The target is a transcriptional regulator with an XRE-family HTH domain, from Novispirillum itersonii.

Target sequence: MPPAPPRNRIRLLREAQGWTQRDLAARLGCTGMTVCRYEQDDDRLYPSLIRQLAEIFACPPAEVVGFDPAPHSEGGTESSADVDKALLEQALRTAHDWLNRQNRPVDIADWAALAATLYRSSPR

Starting binder: SGESIGEFVLRMILLKNSPELKAKSLQEKIEILARELEKQAAEDPENRDDLLEAAKMIREAKTEEELDRVFYIFVSFFIQQMLDHFRRAQ

Predicted starting complex, target first:
């Protein structure tokens, strides 16, 4: 039985570029087998890889991981007064779930960096 | 030898699902499957790096579920490579 479809959009983004798995692998400095594993297993993704893929695909990291936040209030961002608490909570949960699925201890700095990346790159 | 990558993948599917292999321990399954991949890599320069990576992934498996998942990834990758190659020949 094939595994359940992953949440990430790496395959979709790669196919939109017309690239084979080996084509993307060359850009990442890895094998086609490794790209195939990333496309099928969200648990293998980590923050520096997600940032590298976002750069390669010229898209936000949230699109790479398939982060689809709930609608949020109008307002400014980065200003201290108008943090979207619902979006931040969602970004924190998503980042924690991704890191917690990996077979290694969750690094708080990685968690904070990934959550901040998801929060800042969400559409407004 | 002259076994195509397609013939090799089919042979590996048959091996993985054989009664003889299913009766073996996890470590015995890992060793048999990984050695076949490593042997094939030595004879197939085009696919060498991917075959060695598959063998590495198999050797890292800790459970039957992880082994099955990695084996599926191996099959999926090479089937997709063959489909991509076939489409380009059209």
């Amino acid at each position: 039985m094939p595994p359940a479809p992953p949440r990430n959009r790496i395959r979709l983004l790669r196919e939109a570029q017309g690239w084979t798995q080996r084509d993307l692998a060359a850009r990442l400095g890895c094998t086609g087998m490794t790209v195939c594993r990333y496309e099928q297993d969200d648990d293998r993704l980590y923050p520096s890889l997600i940032r590298q893929l976002a750069e390669i695909f010229a898209c936000p990291p949230a699109e790479v991981v398939g982060f689809d936040p709930a609608p949020h209030s109008e307002g400014g961002t980065e200003s201290s007064a108008d943090v979207d608490k619902a979006l931040l909570e969602q970004a924190l949960r998503t980042a924690h779930d991704w890191l917690n699925r990996q077979n290694r201890p969750v690094d708080i700095a990685d968690w904070a960096a990934l959550a901040a990346t998801l929060y800042r790159s969400s559409p407004r | 030898s002259g076994e195509s990558i397609g013939e090799f993948v089919l042979r590996m599917i048959l091996l993985k699902n054989s009664p003889e292999l299913k009766a073996k321990s996890l470590q015995e399954k890992i060793e048999i499957l990984a050695r076949e991949l490593e042997k094939q890599a030595a004879e197939d320069p085009e696919n060498r790096d991917d075959l060695l990576e598959a063998a590495k992934m198999i050797r890292e498996a800790k459970t039957e579920e992880e082994l099955d998942r990695v084996f599926y990834i191996f099959v999926s990758f090479f089937i997709q490579q063959m489909l991509d190659h076939f489409r380009r020949a059209q």

All structures and shifts in binding described here are computed predictions, and none has been confirmed by measurement.

## Mutant 1: F77M

Binder F77, in helix 5, rests against target Q21, R22, G32, M33 and C36. The F77M variant is predicted to engage the target less strongly than the reference, the best design so far and at this point the starting binder. The pose shifts, M77 loses Q21, and binder Q81 trades packing against target R22 for a hydrogen bond. A flexible methionine probably fills this site less well than a broad ring.

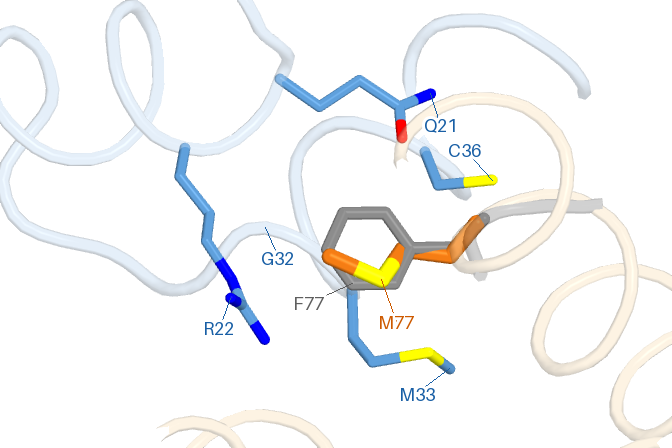
F77M by target Q21, R22, G32, M33 and C36, with the old binder overlaid on the new pose; old side chains are gray, new ones orange and target residues blue. In every panel, a dashed line is a polar contact in that particular model; the description keeps to bonds found in a majority of the models.

## Mutant 2: E53R

Binder E53, in helix 4, lies against target T31 and M33. E53R is notable because it is predicted to impair binding severely. No reliable pose emerges, so the new contacts are unknown. Reversing the charge may be unfavorable at a target site already rich in arginine.

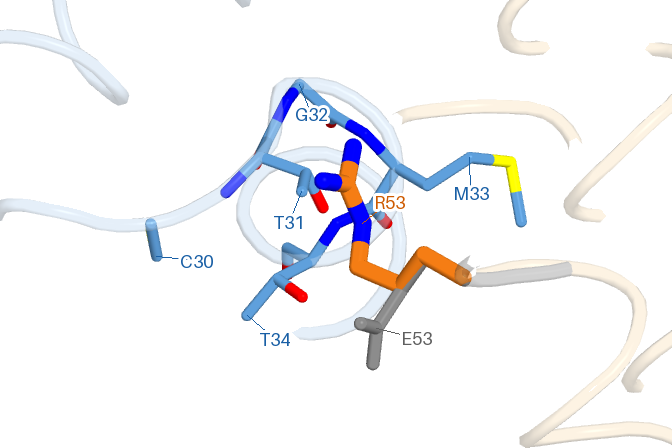
E53R overlaid on the earlier pose, by target C30 to T34.

## Mutant 3: N47R/R69G

Binder N47, in a loop, hydrogen bonds to target R22, while R69 in helix 5 only grazes target D41. With N47R/R69G installed, the binder is expected to prove far inferior. Its placement becomes uncertain. Arginine at 47 could repel target R22, and glycine could destabilize the helix, but the two effects cannot be separated.

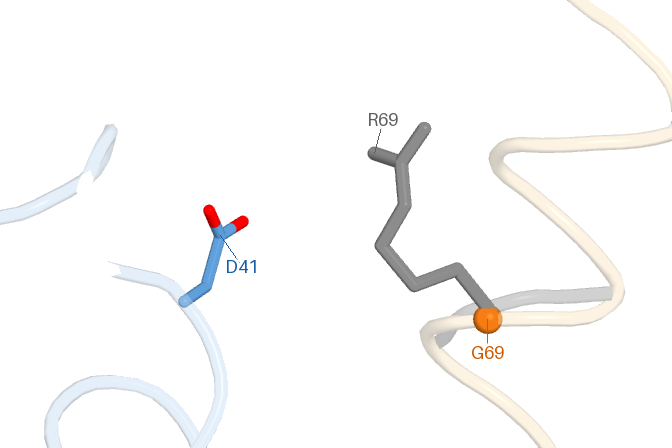
R69G overlaid on the earlier pose, by target D41.

## Mutant 4: M57L/D84L

Binder M57, in helix 4, contacts target M33 and R37, and loop residue D84 touches target T20. After M57L/D84L, the binder is predicted to bind much more loosely. It has no dependable pose. Branched leucine may fit less well than methionine at 57, or the loss of the acid at 84 may matter.

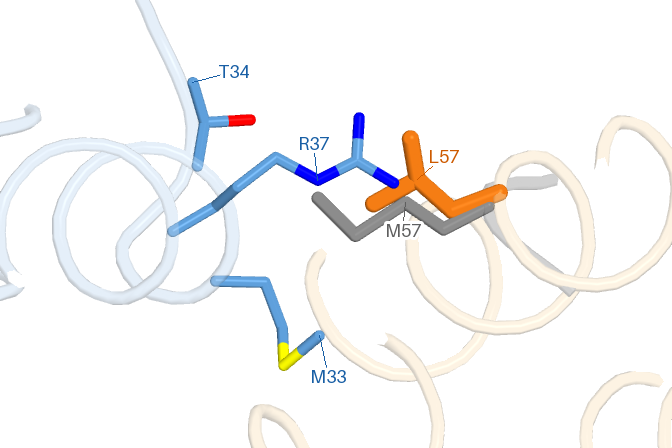
M57L overlaid on the earlier pose, by target M33, T34 and R37.

## Mutant 5: E53I

This change puts a hydrophobic residue in place of the binder glutamate beside target T31 and M33. With E53I, the binder ends up with far worse predicted binding. Again the complex cannot be modelled with confidence. Because isoleucine is neutral, repulsion alone cannot explain the sensitivity of this position, and the acid or its shape probably contributes.

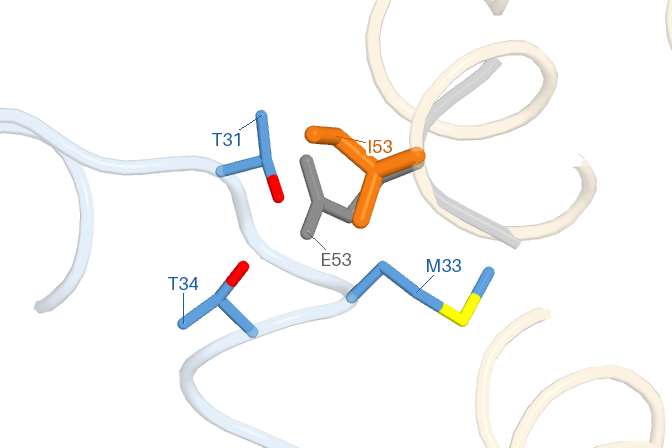
E53I beside target T31, M33 and T34.

## Mutant 6: D50S/E53K

Binder D50, in helix 4, forms a salt bridge with target R22, hydrogen bonds to the backbone of G32 and M33, and leans on M33. E53 lies one turn along, by target T31 and M33. The D50S/E53K variant is computed to engage the target far less strongly than the reference. No clear pose results. Serine cannot keep the salt bridge, but other changes at 53 are damaging alone, so the cost of D50S is unresolved.

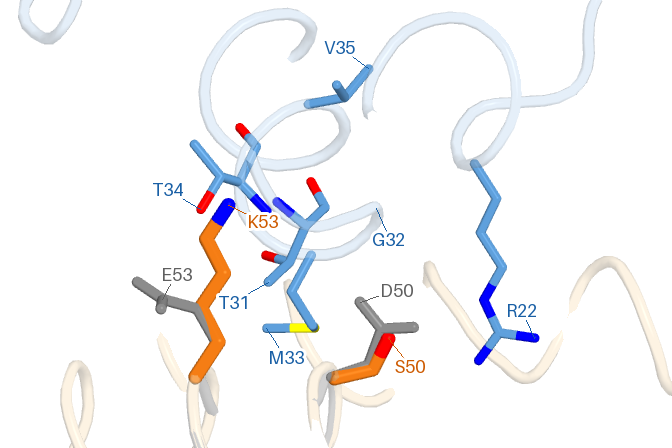
D50S/E53K overlaid on the earlier pose, by target R22 and T31 to V35.

## Mutant 7: E53V/A54V/F77N

Binder E53, A54 and F77 all touch target M33, with F77 also reaching Q21, R22, G32 and C36. E53V/A54V/F77N is of interest because it greatly weakens predicted binding. The binder finds no settled position. Losing the acid, crowding position 54 and replacing the ring with a small polar group could each disturb the fit around target M33.

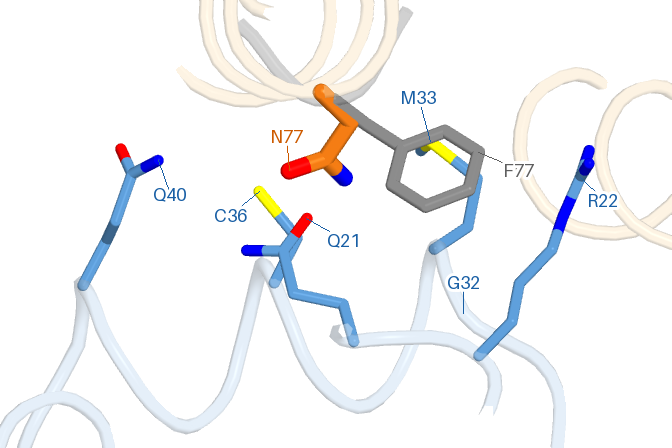
F77N overlaid on the earlier pose, by target Q21, R22, G32, M33, C36 and Q40.

## Mutant 8: R69H/F74K

In binder helix 5, R69 brushes target D41 and F74 brushes target M33. With R69H/F74K installed, the binder is predicted to be far inferior. No trustworthy pose is found, and such light contacts do not explain the loss. F74 may support the binder's own core, where lysine would be costly, though R69H could also contribute.

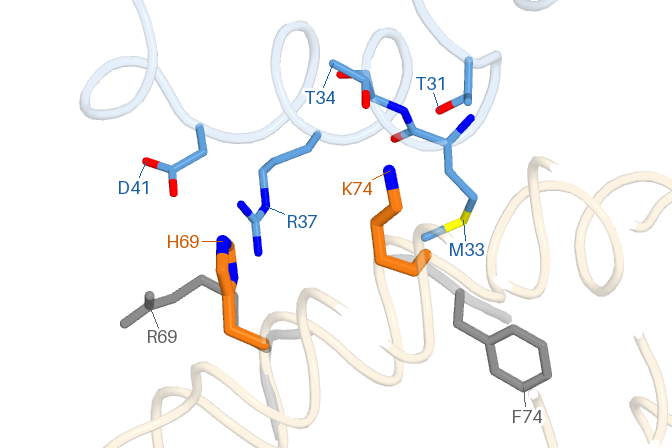
R69H/F74K overlaid on the earlier pose, by target T31, M33, T34, R37 and D41.

## Mutant 9: I79Q

Binder I79, in helix 5, has no lasting contact with the target. After I79Q, the binder is expected to bind more tightly, and this mutant becomes the reference. Q79 settles against target L118 as the pose shifts. Binder I13, L14 and V75 gain contacts with target L114, D110 and T117, respectively, while binder Q81 loses its packing against R22. The benefit probably comes from engaging this second patch, on the target's C-terminal helix.

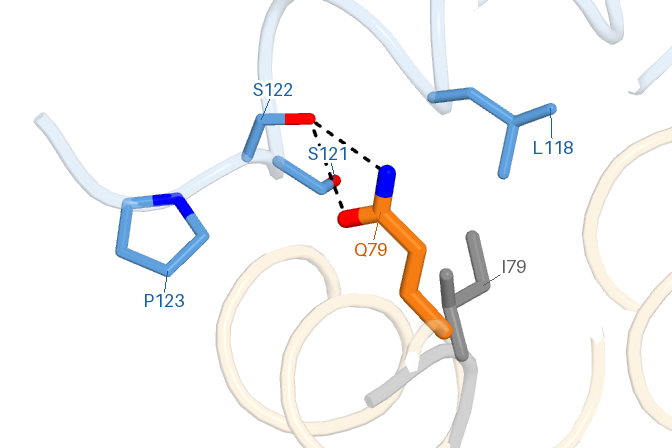
I79Q by target L118, S121, S122 and P123, with the old binder overlaid on the new pose.

## Mutant 10: M57L/Q79R/L83Q

Binder M57 contacts target M33 and R37, Q79 contacts L118, and loop residue L83 skims T94. As for M57L/Q79R/L83Q, the binder ends up binding much worse in the prediction. L57 keeps R37 but loses M33, which binder I73 now touches, and neither R79 nor Q83 holds a contact. Weaker packing at both patches is a plausible cause, although no change is isolated.

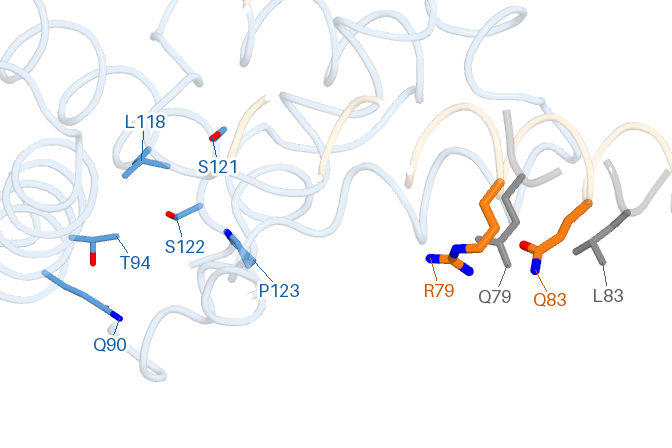
Q79R/L83Q by target Q90, T94, L118, S121, S122 and P123.

## Mutant 11: S76Y/L83N

Binder S76, in helix 5, hydrogen bonds to target Q40 and the backbone of S121, while L83 lightly touches T94. The S76Y/L83N variant is predicted to engage the target less strongly than the reference. Y76 gives up those bonds to rest on target C36, and N83 makes no stable contact. The pose shifts, and binder I13, L14 and V75 lose their hold on the second patch. Tyrosine may be too large for a position between the patches.

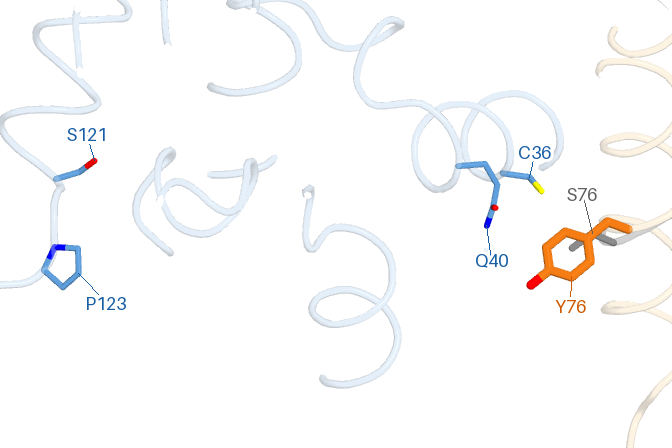
S76Y by target C36, Q40, S121 and P123.

## Mutant 12: Q80E/Q81L/L83P

In the reference, binder Q80 in helix 5 has no persistent target contact, while Q81 and L83 only graze target R22 and T94, respectively. Q80E/Q81L/L83P merits attention because it improves predicted binding, and all three changes carry forward.

E80 forms salt bridges with target R11 and R14, despite the like charge of E15 nearby, and L81 nestles against R22. P83 makes no steady contact, and binder E53 loses a hydrogen bond to target T34. Charge pairing and nonpolar contact along the arginine side chain probably outweigh that loss, but their shares are unknown.

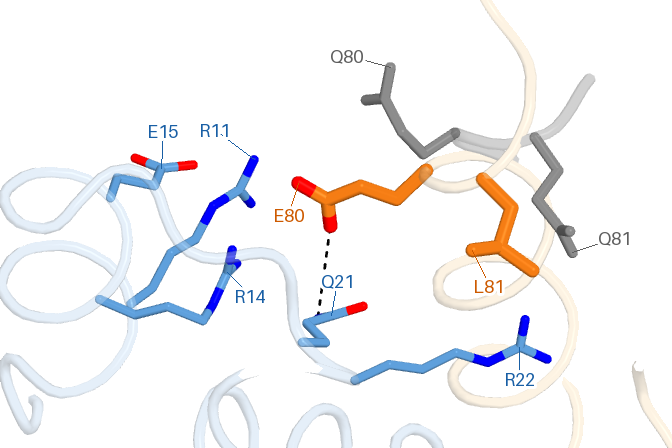
Q80E/Q81L by target R11, R14, E15, Q21 and R22.

## Mutant 13: F77K

The ring of binder F77 still spans target Q21, R22, G32, M33 and C36. With F77K installed, the binder is expected to prove far inferior to the new reference. The pose is no longer well defined. Like methionine and asparagine, lysine lacks the broad aromatic face this site appears to favor, and it also brings positive charge near target R22.

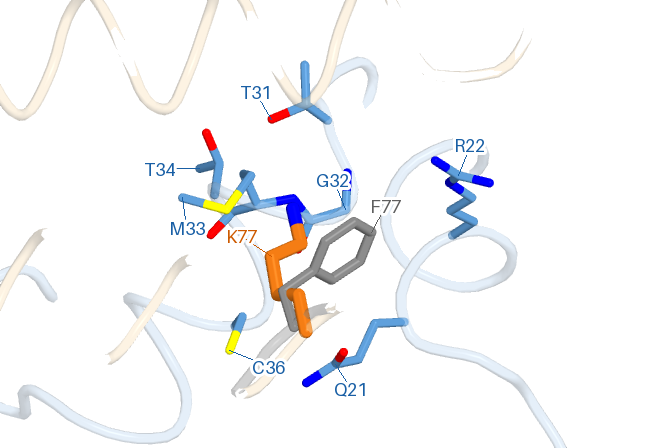
F77K overlaid on the earlier pose, by target Q21, R22, T31 to T34 and C36.

## Mutant 14: D50H/L81W

Binder D50 pairs with target R22 and bonds to the G32 and M33 backbone, while L81 also lies against R22. After D50H/L81W, the binder is predicted to bind far more loosely. No convincing complex forms. Histidine, like serine, removes the negative charge at 50, and tryptophan may crowd the same target arginine. Either could be responsible.

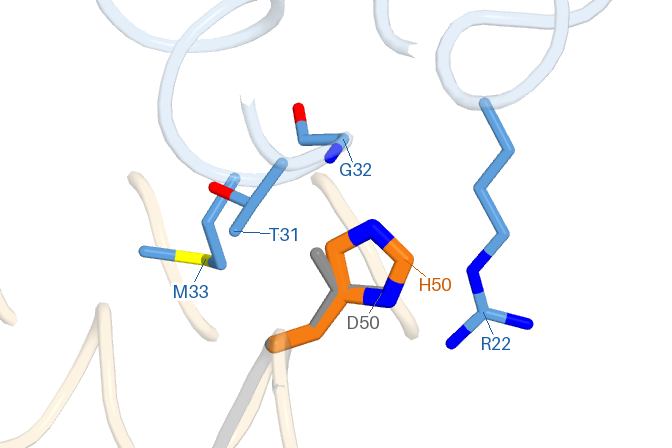
D50H overlaid on the earlier pose, by target R22, T31, G32 and M33.

## Mutant 15: E60A/R69I/Y72W

Binder E60, in helix 4, and R69 make marginal contact with target R37 and D41, respectively, and Y72 in helix 5 has no steady partner. With E60A/R69I/Y72W, the binder ends up much worse in computed binding. A60 and I69 hold no contacts, and W72 reaches target P2 and P3. The pose shifts, and binder E80 loses its salt bridge to target R14. Contact with the probably flexible N-terminus seems a poor exchange for that bridge and the removed charges.

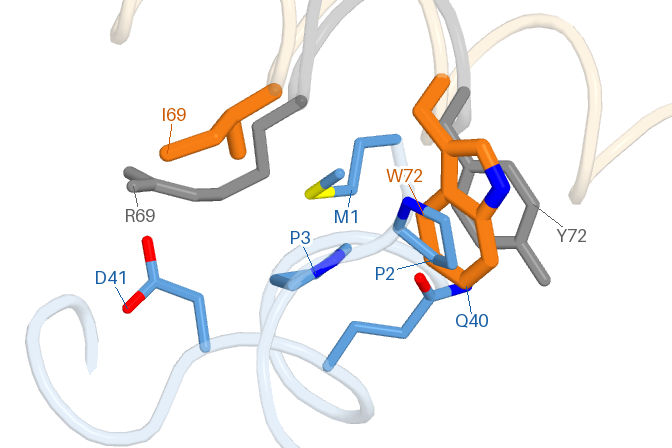
Y72W/R69I by target M1, P2, P3, Q40 and D41.

## Mutant 16: Q40R/H85F

Neither binder Q40, in helix 3, nor loop residue H85 touches the target consistently. The Q40R/H85F variant is predicted to engage the target more strongly than the reference, and replaces it. Binder R40 still has no steady contact, F85 brushes target T94 and R101, and binder E7 gains contact with target W98. These modest additions do not fully explain the gain, which may reflect better seating on the second patch.

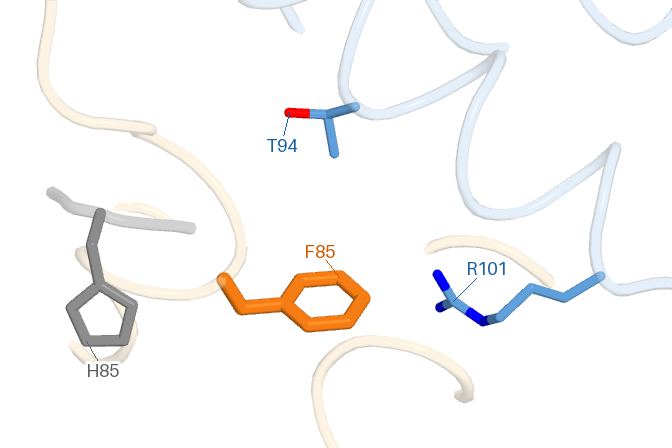
H85F by target T94 and R101, with the old binder overlaid on the new pose.

## Mutant 17: E80D

Binder E80 now pairs with target R14 and touches Q21, close to the acidic E15 and E39. E80D is informative because it leaves predicted binding about the same, so the reference keeps E80. D80 bridges to target R11 and R14, touches Q21 and P123, and remains near E15. Binder Q79 trades a hydrogen bond to target S122 for packing, while binder R87 gains such a bond. Negative charge here seems to matter more than side-chain length.

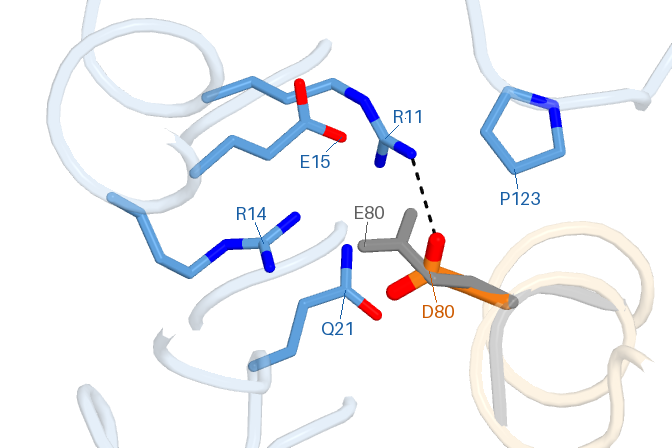
E80D by target R11, R14, E15, Q21 and P123.

## The resulting design

The best design is mutant 16, which carries Q40R/I79Q/Q80E/Q81L/L83P/H85F. It is predicted to bind far better than the starting binder, with a confidently modelled interface.

Final binder: SGESIGEFVLRMILLKNSPELKAKSLQEKIEILARELEKRAAEDPENRDDLLEAAKMIREAKTEEELDRVFYIFVSFFQELMPDFFRRAQ

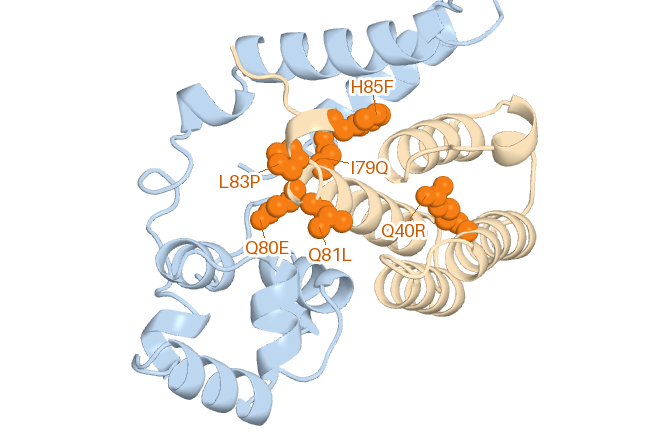
The final complex, with the target pale blue, the binder pale orange and side chains that differ from the start as orange spheres.

## What the target favors

The predictions favor a binder that spans two patches. At the first, around target R22 and M33, the best evidence supports an aromatic ring at binder 77 and glutamate at 53. Aspartate at 50, N47, a small A54, M57 and F74 also appear worth keeping, although they are changed only in combinations. Either acid suits binder 80, facing target R11 and R14, and leucine at 81 fits against target R22.

At the second patch, hydrophobic binder L10, I13 and L14 cover a surface formed by target W98, L114, T117 and L118, and binder E7 pairs with target R101. Glutamine is favored over isoleucine at 79, and in the final model it hydrogen bonds to target L118 and S122. A small hydrogen-bonding residue at 76 appears to link the patches.

The predictions disfavor basic or branched hydrophobic residues at binder 53 and loss of the ring at 77. With less certainty, they argue against removing the acid at 50, placing arginine at 47 or 79, replacing R69, and adding bulk at 72, 76 or 81.